User: I have a target and a starting minibinder of 85 residues. The target is an ASCH domain-containing protein from the Fusarium incarnatum-equiseti species complex.
Target sequence: MSQNSDSGAESVKTDILLAIRHEHLAKIISREKNHEYRKYRLNDGVCRLWLYETAHDGGSSSITHIAVIPPNTRHEPGEVPNEPHGIGNEDFNAGVKESKFGYPILELYELESPVTLNELKARWGFNGPPQGRQYVKTELWEDRWGEQGDRSEKVKKVF
Starting binder, the first template: MTLAEFLADPEYQESFEDFLFPGDEDREPFAPEELLEAFSSFFARAGISARESDEKAQRLLAVYEANKGKSDRELLRLLFAELAR

Here is the predicted structure of the unmutated complex.
Amino acid sequence: MSQNSDSGAESVKTDILLAIRHEHLAKIISREKNHEYRKYRLNDGVCRLWLYETAHDGGSSSITHIAVIPPNTRHEPGEVPNEPHGIGNEDFNAGVKESKFGYPILELYELESPVTLNELKARWGFNGPPQGRQYVKTELWEDRWGEQGDRSEKVKKVF
Amino acid sequence: MTLAEFLADPEYQESFEDFLFPGDEDREPFAPEELLEAFSSFFARAGISARESDEKAQRLLAVYEANKGKSDRELLRLLFAELAR
């Protein structure tokens, strides 16, 4: 119940759309940041985060990347490994962050064709920027991620 | 359902909080113009007309901007107080 469910269309329960600032996304791309930290627990089985880069600090107002996370690892403070080092990991383990759950980022993909806010509204049933955490609609999943055999035309592996 | 009923719903309150304060280092994940549209979108989920949603979203943004230096808890209290007007 804490994860939003879009009532108008079938959604993929393995994929969650989340907003992130440009600055933090850039650090994921550079691998300086190797965990995503949130106040909320993602349901088991969620293994991909679709990252909506907000307009803040020059961001694109678009879904630009998909991060792969373990389907069942939900680190709590003290559980993030000391190695490899990453931005925020020590503070999270010390309990000083407001975030209660950490998600290791295993892989990162860049969309060949980003999904702009305008496209989200025009094609994918959004009324505005993503609200909280939302499961990705099946038709968007098929269009931008797809079955494994079609994926190389839709995304480029960053790491 | 009415706006008051929607705002009393714990799932709405949780969704609104998750939207504003996803937890990490940012209290301000969205730029102001983007936040305005997101507020309007939250009201649309409650069944509020687009025009009324925009008006309420502008008032809410004004409260947010005046108080964003406060704690997340206090900011949420002020935002919900404005919504209850």
């Amino acid at each position: 119940m804490s994860q939003n469910s879009d009532s108008g269309a079938e959604s993929v329960k393995t994929d969650i759309l989340l907003a992130i600032r440009h600055e933090h996304l850039a650090k994921i791309i550079s691998r300086e940041k190797n965990h995503e930290y949130r106040k909320y627990r993602l349901n088991d089985g969620v293994c991909r985060l679709w990252l909506y880069e907000t307009a803040h600090d020059g961001g694109s107002s678009s879904i630009t990347h998909i991060a792969v996370i373990p389907p069942n690892t939900r680190h709590e403070p003290g559980e993030v490994p000391n190695e490899p080092h990453g931005i925020g990991n020590e503070d999270f383990n010390a309990g000083v962050k407001e975030s209660k759950f950490g998600y290791p980022i295993l892989e990162l993909y860049e969309l060949e064709s980003p999904v702009t806010l305008n496209e989200l509204k025009a094609r994918w049933g959004f009324n505005g920027p993503p609200q909280g955490r939302q499961y990705v609609k099946t038709e968007l999943w098929e269009d931008r991620w797809g079955e494994q055999g079609d994926r190389s035309e839709k995304v480029k592996k960053v790491f | 359902m009415t706006l008051a009923e929607f705002l009393a719903d714990p799932e709405y309150q949780e969704s609104f909080e998750d939207f504003l304060f996803p937890g990490d280092e940012d209290r301000e994940p969205f730029a102001p113009e983007e936040l305005l549209e997101a507020f309007s979108s939250f009201f649309a989920r409650a069944g509020i007309s687009a025009r009324e949603s925009d008006e309420k979203a502008q008032r809410l943004l004004a409260v947010y901007e005046a108080n964003k230096g406060k704690s997340d808890r206090e900011l949420l209290r002020l935002l919900f107080a404005e919504l209850a007007r």
Where does the binder sit?

Expert: On a polar, largely basic face of the target. The binder's helix 2 reaches target Tyr40 and Arg133. Its loop, residues 21 to 31, runs past target Arg21, Arg38, Lys39, Lys97 and Ser99 to Thr54 and Ala55. Helix 3 covers Ala55, Lys121 and the stretch from Asn127 to Gln131. The structures are computed models, and each change's effect on binding is judged in silico from a model's interface score, not measured.

User: Start in the loop, with F21Y and P22A together. Phe21 only grazes target Lys39; Pro22 lies against Arg38 and pairs backbone to backbone with Lys39. Are these changes harmful or helpful?

Expert: Neither, apparently: predicted binding is about the same, and the template stays. Tyr21 still just grazes Lys39, while Ala22 makes a backbone hydrogen bond to Arg38 instead. One backbone contact probably stands in for the other.

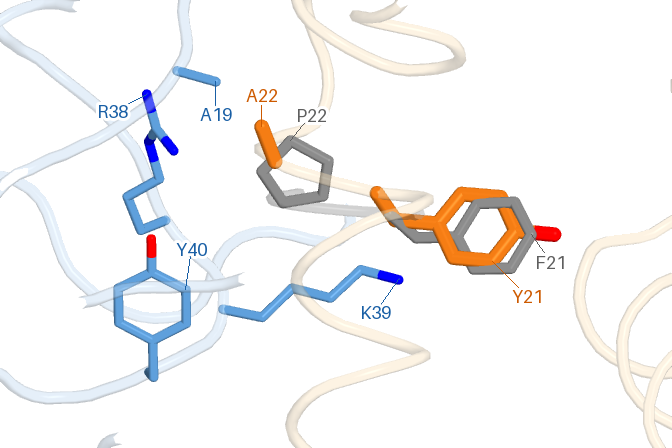
F21Y and P22A beside target Ala19, Arg38, Lys39 and Tyr40, with old side chains gray, new ones orange and the target blue. Throughout, dashed lines are the polar contacts of just the one model drawn; the text follows the consensus of the predictions, so the two can differ.

User: Next, F19M with E25D. Phe19 lightly touches target Pro130 and Gly132, and Glu25 has a salt bridge with Lys97. Which way does affinity shift?

Expert: Upward; the mutant is predicted to bind better and becomes the template, carrying both changes. Met19 now rests on target Gln131. Asp25 keeps Lys97, adds a salt bridge with Lys33 and makes a backbone hydrogen bond to His24. An acid between two lysines is a likely reason, though the pair was only tested together.

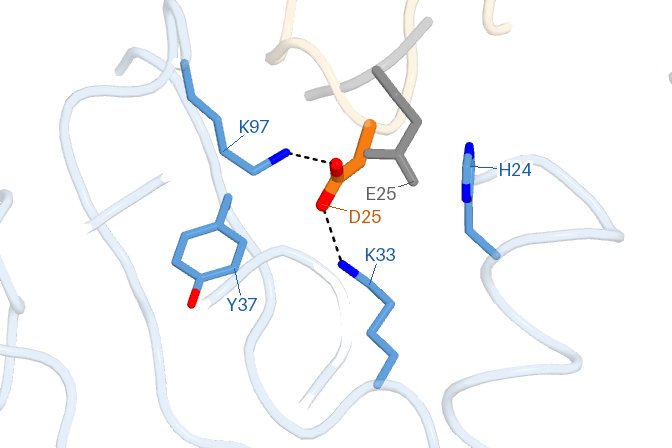
E25D near target His24, Lys33, Tyr37 and Lys97.

User: If I introduce E34A and A38G on helix 3, does binding go down? Glu34 covers target Thr54 and Ala55 and hydrogen-bonds to Ser61 and the backbone of Ala55. Ala38 sits on Pro129, with a backbone hydrogen bond to Gln131.

Expert: Yes, it drops, and by a large predicted margin, so the template stands. The model finds no dependable placement for this mutant, so new contacts can't be read. Alanine can't replace Glu34's side-chain hydrogen bonds, and glycine tends to loosen helices; either could contribute.

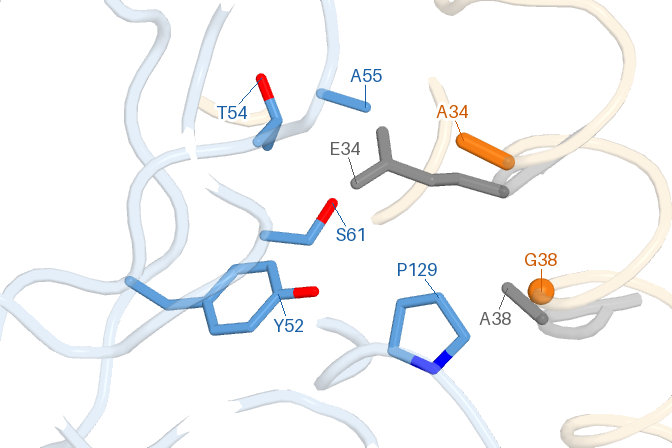
E34A and A38G near target Tyr52, Thr54, Ala55, Ser61 and Pro129.

User: Is it true that E14D plus R27E would leave binding unaffected? Glu14 forms a salt bridge with target Arg133, and Arg27 makes a backbone hydrogen bond to Arg21.

Expert: No, binding is predicted to drop, and the template is kept. Asp14 has no lasting contact with the target; its shorter side chain may fall short of Arg133. Glu27 gains a salt bridge with target Arg21 but also sits near the like-charged Glu23. The two effects aren't separated.

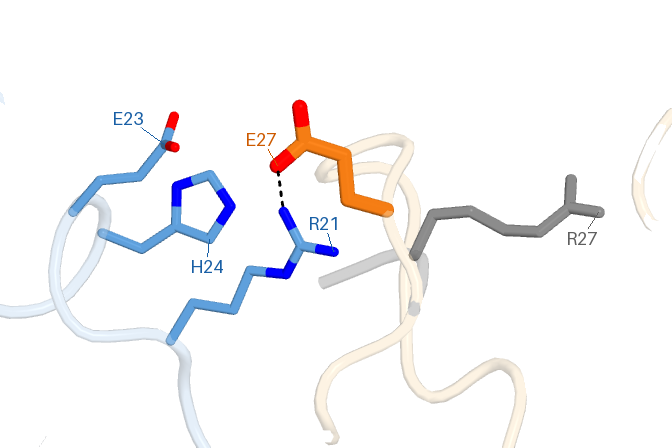
R27E near target Arg21, Glu23 and His24.

User: I'm worried P22K and D26S might wreck binding. Pro22 still has its Arg38 and Lys39 contacts. Asp26 touches target Ile20, hydrogen-bonds to the backbone of Arg21 and has a salt bridge with Arg38, though Glu36 is close by. Should I be?

Expert: Yes, binding is predicted to worsen greatly, and the template doesn't change. Lys22 touches Ile20 and Arg38, while Ser26 keeps only a contact with Arg21. Together the changes probably hurt through charge: a positive group arrives beside target Arg38 just as its acidic partner leaves.

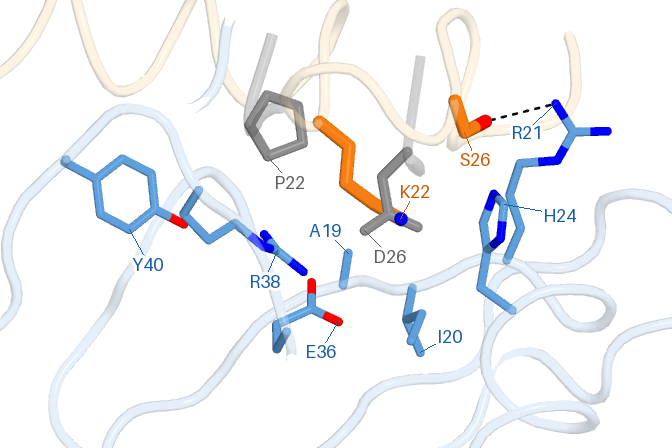
P22K and D26S near target Ala19, Ile20, Arg21, His24, Glu36, Arg38 and Tyr40.

User: Tell me what E28Q and E34M do to affinity. Glu28 offers a backbone hydrogen bond to target His56, and Glu34 holds the contacts you described.

Expert: They lower it, with a large predicted loss, so the template remains. Again there is no reliable pose to inspect. Methionine can fill space but can't replace the hydrogen bonds of Glu34, a plausible cause, although E28Q comes along with it.

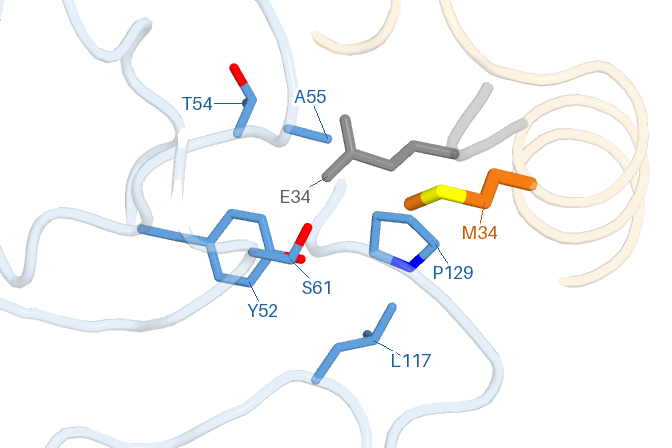
E34M near target Tyr52, Thr54, Ala55, Ser61, Leu117 and Pro129.

User: What about D26A with E34H: harmful or helpful? Asp26 has its Arg38 salt bridge and Arg21 backbone contact, and Glu34 its place by Thr54, Ala55 and Ser61.

Expert: Harmful, apparently, and strongly so in the prediction. The template holds. The model can't place this mutant with any certainty. Alanine has no polar group to replace Asp26's, and histidine is no acid, so both changes are suspects.

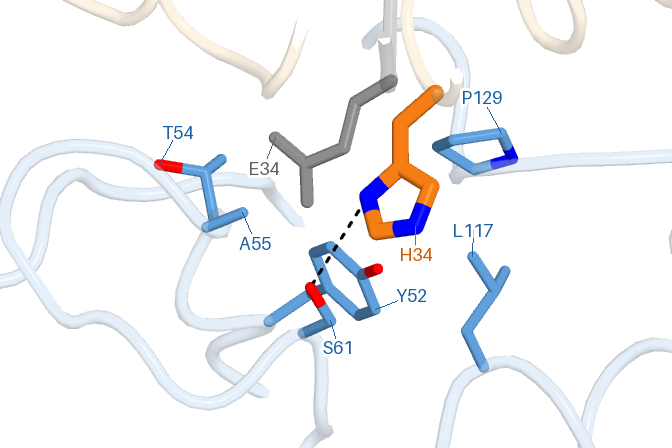
E34H near target Tyr52, Thr54, Ala55, Ser61, Leu117 and Pro129.

User: Now four at once: P22Q, D24Q, E28N and F42L. Pro22 and Glu28 are as before. Asp24 lies along target Lys97 and Glu98, bonding to the backbone of Glu98 and, through its own backbone, to Ser99. Phe42 covers Gln131. Predict the direction.

Expert: Downward; affinity likely drops, and the template is retained. Gln22 hydrogen-bonds to target Arg38, Gln24 moves to His24 and Glu36, Asn28 makes a backbone hydrogen bond to Arg21, and Leu42 stays on Gln131. Yet Asp25 loses its salt bridge with Lys33, which may be part of the cost. No single change can be blamed.

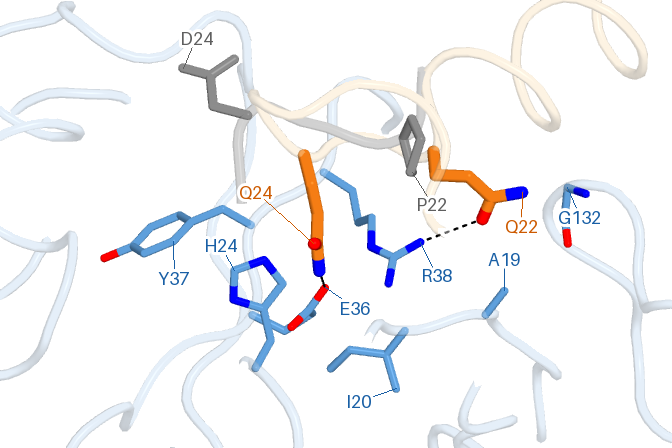
P22Q and D24Q near target Ala19, Ile20, His24, Glu36, Tyr37, Arg38 and Gly132.

User: If I introduce S15P and E37Y, does binding go down? Ser15 just brushes target Gln131 and Gly132; Glu37 has a salt bridge with Lys121 and lies over Gly128 and Pro129.

Expert: Yes, it is predicted to drop, and the template stays put. Pro15 touches the target as lightly as serine did, now reaching Ser2 too, and Tyr37 keeps only Pro129. Proline is often awkward within a helix, so either change could be responsible.

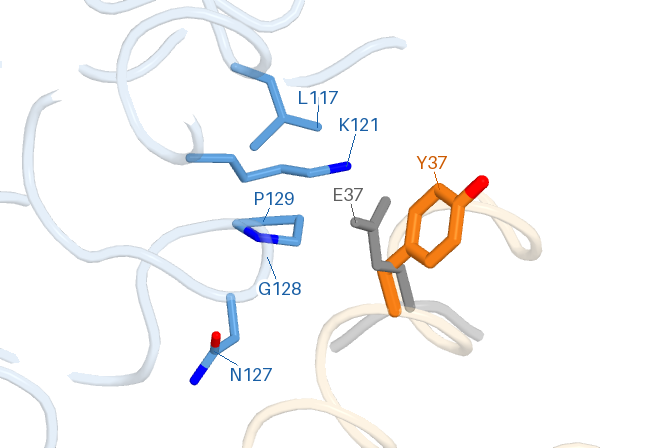
E37Y near target Leu117, Lys121, Asn127, Gly128 and Pro129.

User: Would E28D, F30L, A38D and S41D together leave binding unaffected? Glu28 and Phe30 both make backbone hydrogen bonds to target His56, and Phe30 also covers Ala19, Thr54 and Pro129. Ala38 sits on Pro129, and Ser41 touches Asn127 and hydrogen-bonds to Gln131.

Expert: No, binding is predicted to drop sharply, so the template survives. No trustworthy pose emerges. Two new acids on helix 3, one where alanine met nonpolar Pro129, may be poorly matched to this patch, but four changes are tangled here.

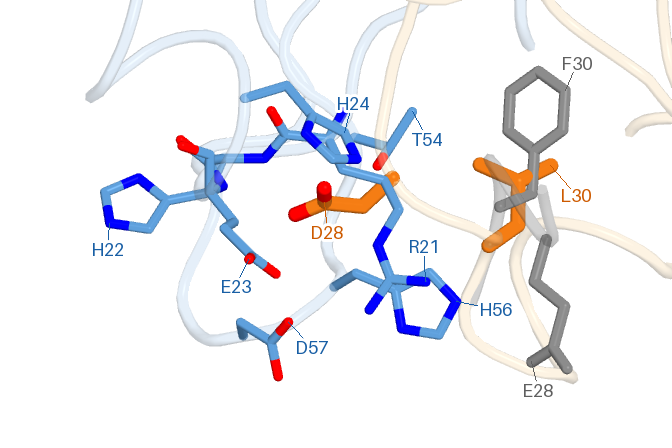
E28D and F30L, laid onto the earlier design's pose, near target Arg21, His22, Glu23, His24, Thr54, His56 and Asp57.

User: I'm worried F30Y with E37L might wreck binding. Phe30 covers Ala19, Thr54 and Pro129; Glu37 has that Lys121 salt bridge. Should I be?

Expert: No, the pair seems to leave predicted binding alone, and the template is unchanged. Tyr30 keeps every contact of Phe30 and adds a hydrogen bond to the backbone of target Pro130. Leu37 keeps Pro129 but gives up Lys121 and Gly128. The gain and the loss may offset each other.

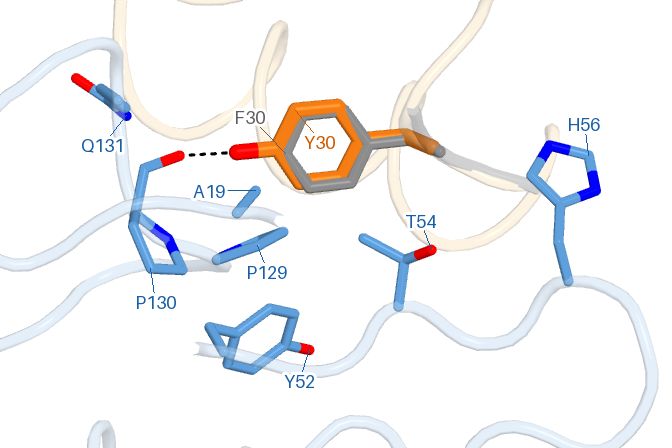
F30Y near target Ala19, Tyr52, Thr54, His56, Pro129, Pro130 and Gln131.

User: Tell me what E34Q and F42G do to affinity. Glu34 is bonded to Ser61 and the backbone of Ala55, and Phe42 rests on Gln131.

Expert: They lower it, by a large predicted amount, and the template carries on. The model gives no settled pose. Glutamine is still polar, so lost charge could matter at 34, but glycine also strips away the ring at 42. The result can't be split.

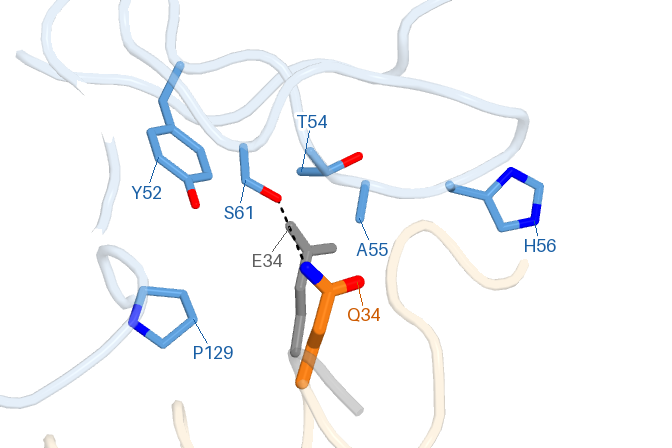
E34Q near target Tyr52, Thr54, Ala55, His56, Ser61 and Pro129.

User: D26N and G69D: harmful or helpful? Asp26 has the Arg38 salt bridge but also sits near like-charged Glu36. Gly69 has no steady contact with the target.

Expert: Helpful, apparently. The mutant is predicted to bind better and becomes the template with both changes. Asn26 keeps Ile20 and the backbone of target Arg21, and now hydrogen-bonds to Glu36. Swapping a repelling charge for a neutral polar group probably helps, even without the Arg38 salt bridge. Asp69 still makes no steady contact, so its share is unknown.

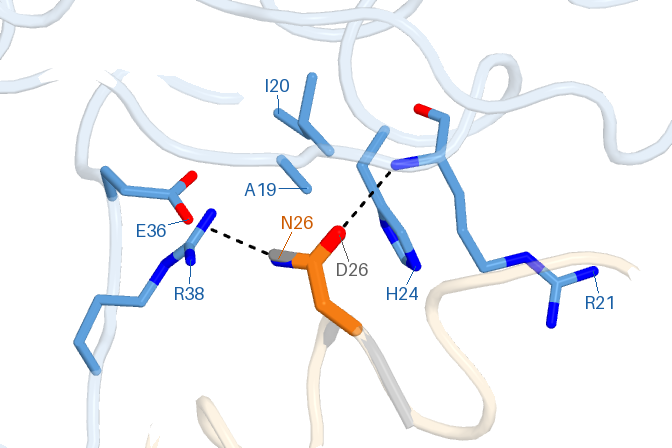
D26N near target Ala19, Ile20, Arg21, His24, Glu36 and Arg38.

User: From there, M19V with N26W. Met19 sits on target Gln131, and Asn26 has the contacts you just listed. Which way does affinity go?

Expert: Downward, and far down in the prediction; the template stays. Val19 still meets Gln131, but Trp26 has no steady contact. Arg27 also loses a salt bridge with target Glu98, and Glu28 and Phe30 lose their backbone bonds to His56. The large ring system probably can't replace asparagine's polar contacts, though M19V isn't ruled out.

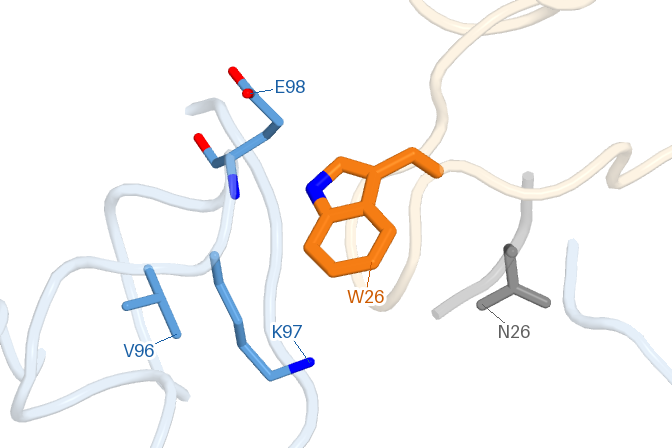
N26W near target Val96, Lys97 and Glu98, with the old binder laid onto the new pose.

User: If I introduce Y12T, E28K, K56L and L83A, does binding go down? Glu28 makes a backbone hydrogen bond to target His56; the other three have no steady contact.

Expert: No, it goes up: a plain predicted gain, and all four changes enter the template. Lys28 merely skims target Arg21 and His56. Elsewhere, Glu17 gains a salt bridge with Lys39, Phe21 a backbone hydrogen bond to Lys39, and Pro22 a contact with Tyr40, while the backbone bonds to His56 disappear. The contacts don't show which change is responsible.

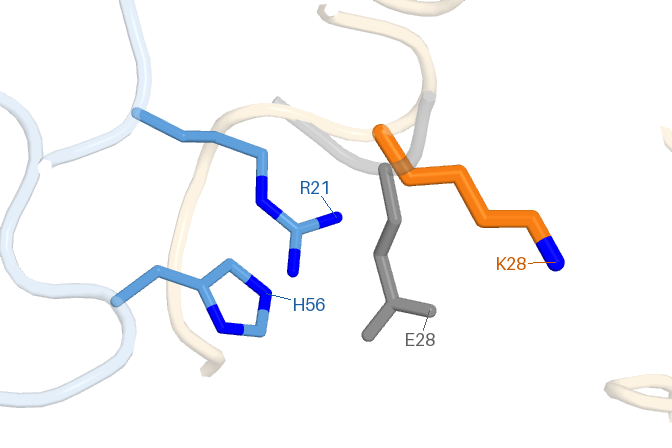
E28K near target Arg21 and His56.

User: Would G23Q and D72R leave binding unaffected? Gly23 skims target Tyr37, Arg38, Lys39 and Ser99, and Asp72 sits near like-charged Glu98.

Expert: No, binding is predicted to drop a long way, and the template is kept. Locally the contacts look attractive: Gln23 reaches Ile20, His24 and Glu36, and Arg72 lies against Glu98. But the whole pose shifts, and Phe21 and Pro22 lose their bonds to Lys39. A bulky side chain in place of glycine may displace the loop, though D72R could contribute.

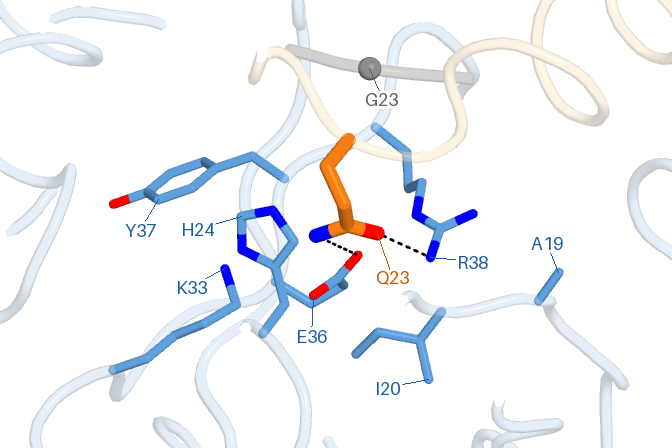
G23Q near target Ala19, Ile20, His24, Lys33, Glu36, Tyr37 and Arg38.

User: I'm worried S15Y and S41N might wreck binding. Ser15 has no steady contact; Ser41 touches target Asn127 and hydrogen-bonds to Gln131. Should I be?

Expert: Yes, binding is predicted to worsen greatly, and the template stays. Tyr15 contacts and hydrogen-bonds to Gln131, and Asn41 bonds to the backbone of Asn127. Meanwhile Glu34 loses its hydrogen bonds to Tyr52 and Ser61, and Ala38 leaves Pro129. The bulkier side chains may disturb how helix 3 sits.

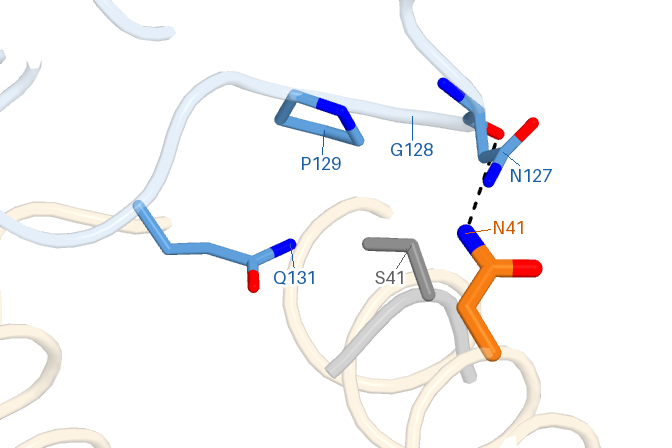
S41N near target Asn127, Gly128, Pro129 and Gln131.

User: So which design comes out on top?

Expert: The mutant that added Y12T, E28K, K56L and L83A to F19M, E25D, D26N and G69D. It is predicted to bind far better than the starting design.
Best design: MTLAEFLADPETQESFEDMLFPGDDNRKPFAPEELLEAFSSFFARAGISARESDELAQRLLAVYEANKDKSDRELLRLLFAEAAR

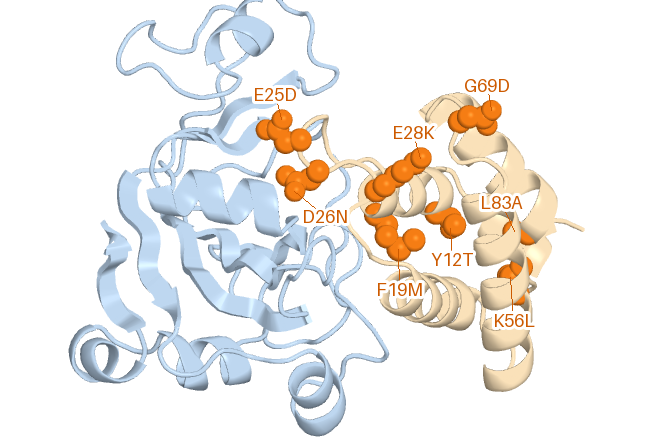
The whole complex, target pale blue and binder pale orange, with side chains that differ from the start as orange spheres.

User: What does this target want from a binder?

Expert: The predictions favor acids facing its basic residues: Asp25 between Lys33 and Lys97, Glu14 and Asp18 at Arg133, and Glu17 at Lys39. At 26, they favor a neutral polar asparagine beside Glu36; serine, alanine and tryptophan all came with large predicted losses, each alongside another change.

On helix 3, keep Glu34, which meets Tyr52, Thr54, Ala55 and Ser61. Alanine, methionine, histidine and glutamine there all accompanied large losses, never alone. Keep small Ala38 on Pro129, Ser41 by Asn127 and Gln131, and Phe42 on Gln131; their replacements fared badly too, always in company. An aromatic at 30 suits Ala19, Thr54 and Pro129, with tyrosine apparently tolerated. Position 37 is less clear: leucine passed in one pair, while tyrosine was in a losing one.

In the loop, leave Gly23 small and avoid adding positive charge at 22, beside Arg38. Lysine at 28 belongs to the best design, but its own contribution is unproven. Above all, judge a change by whether the whole pose holds: new local contacts accompanied several of the predicted losses.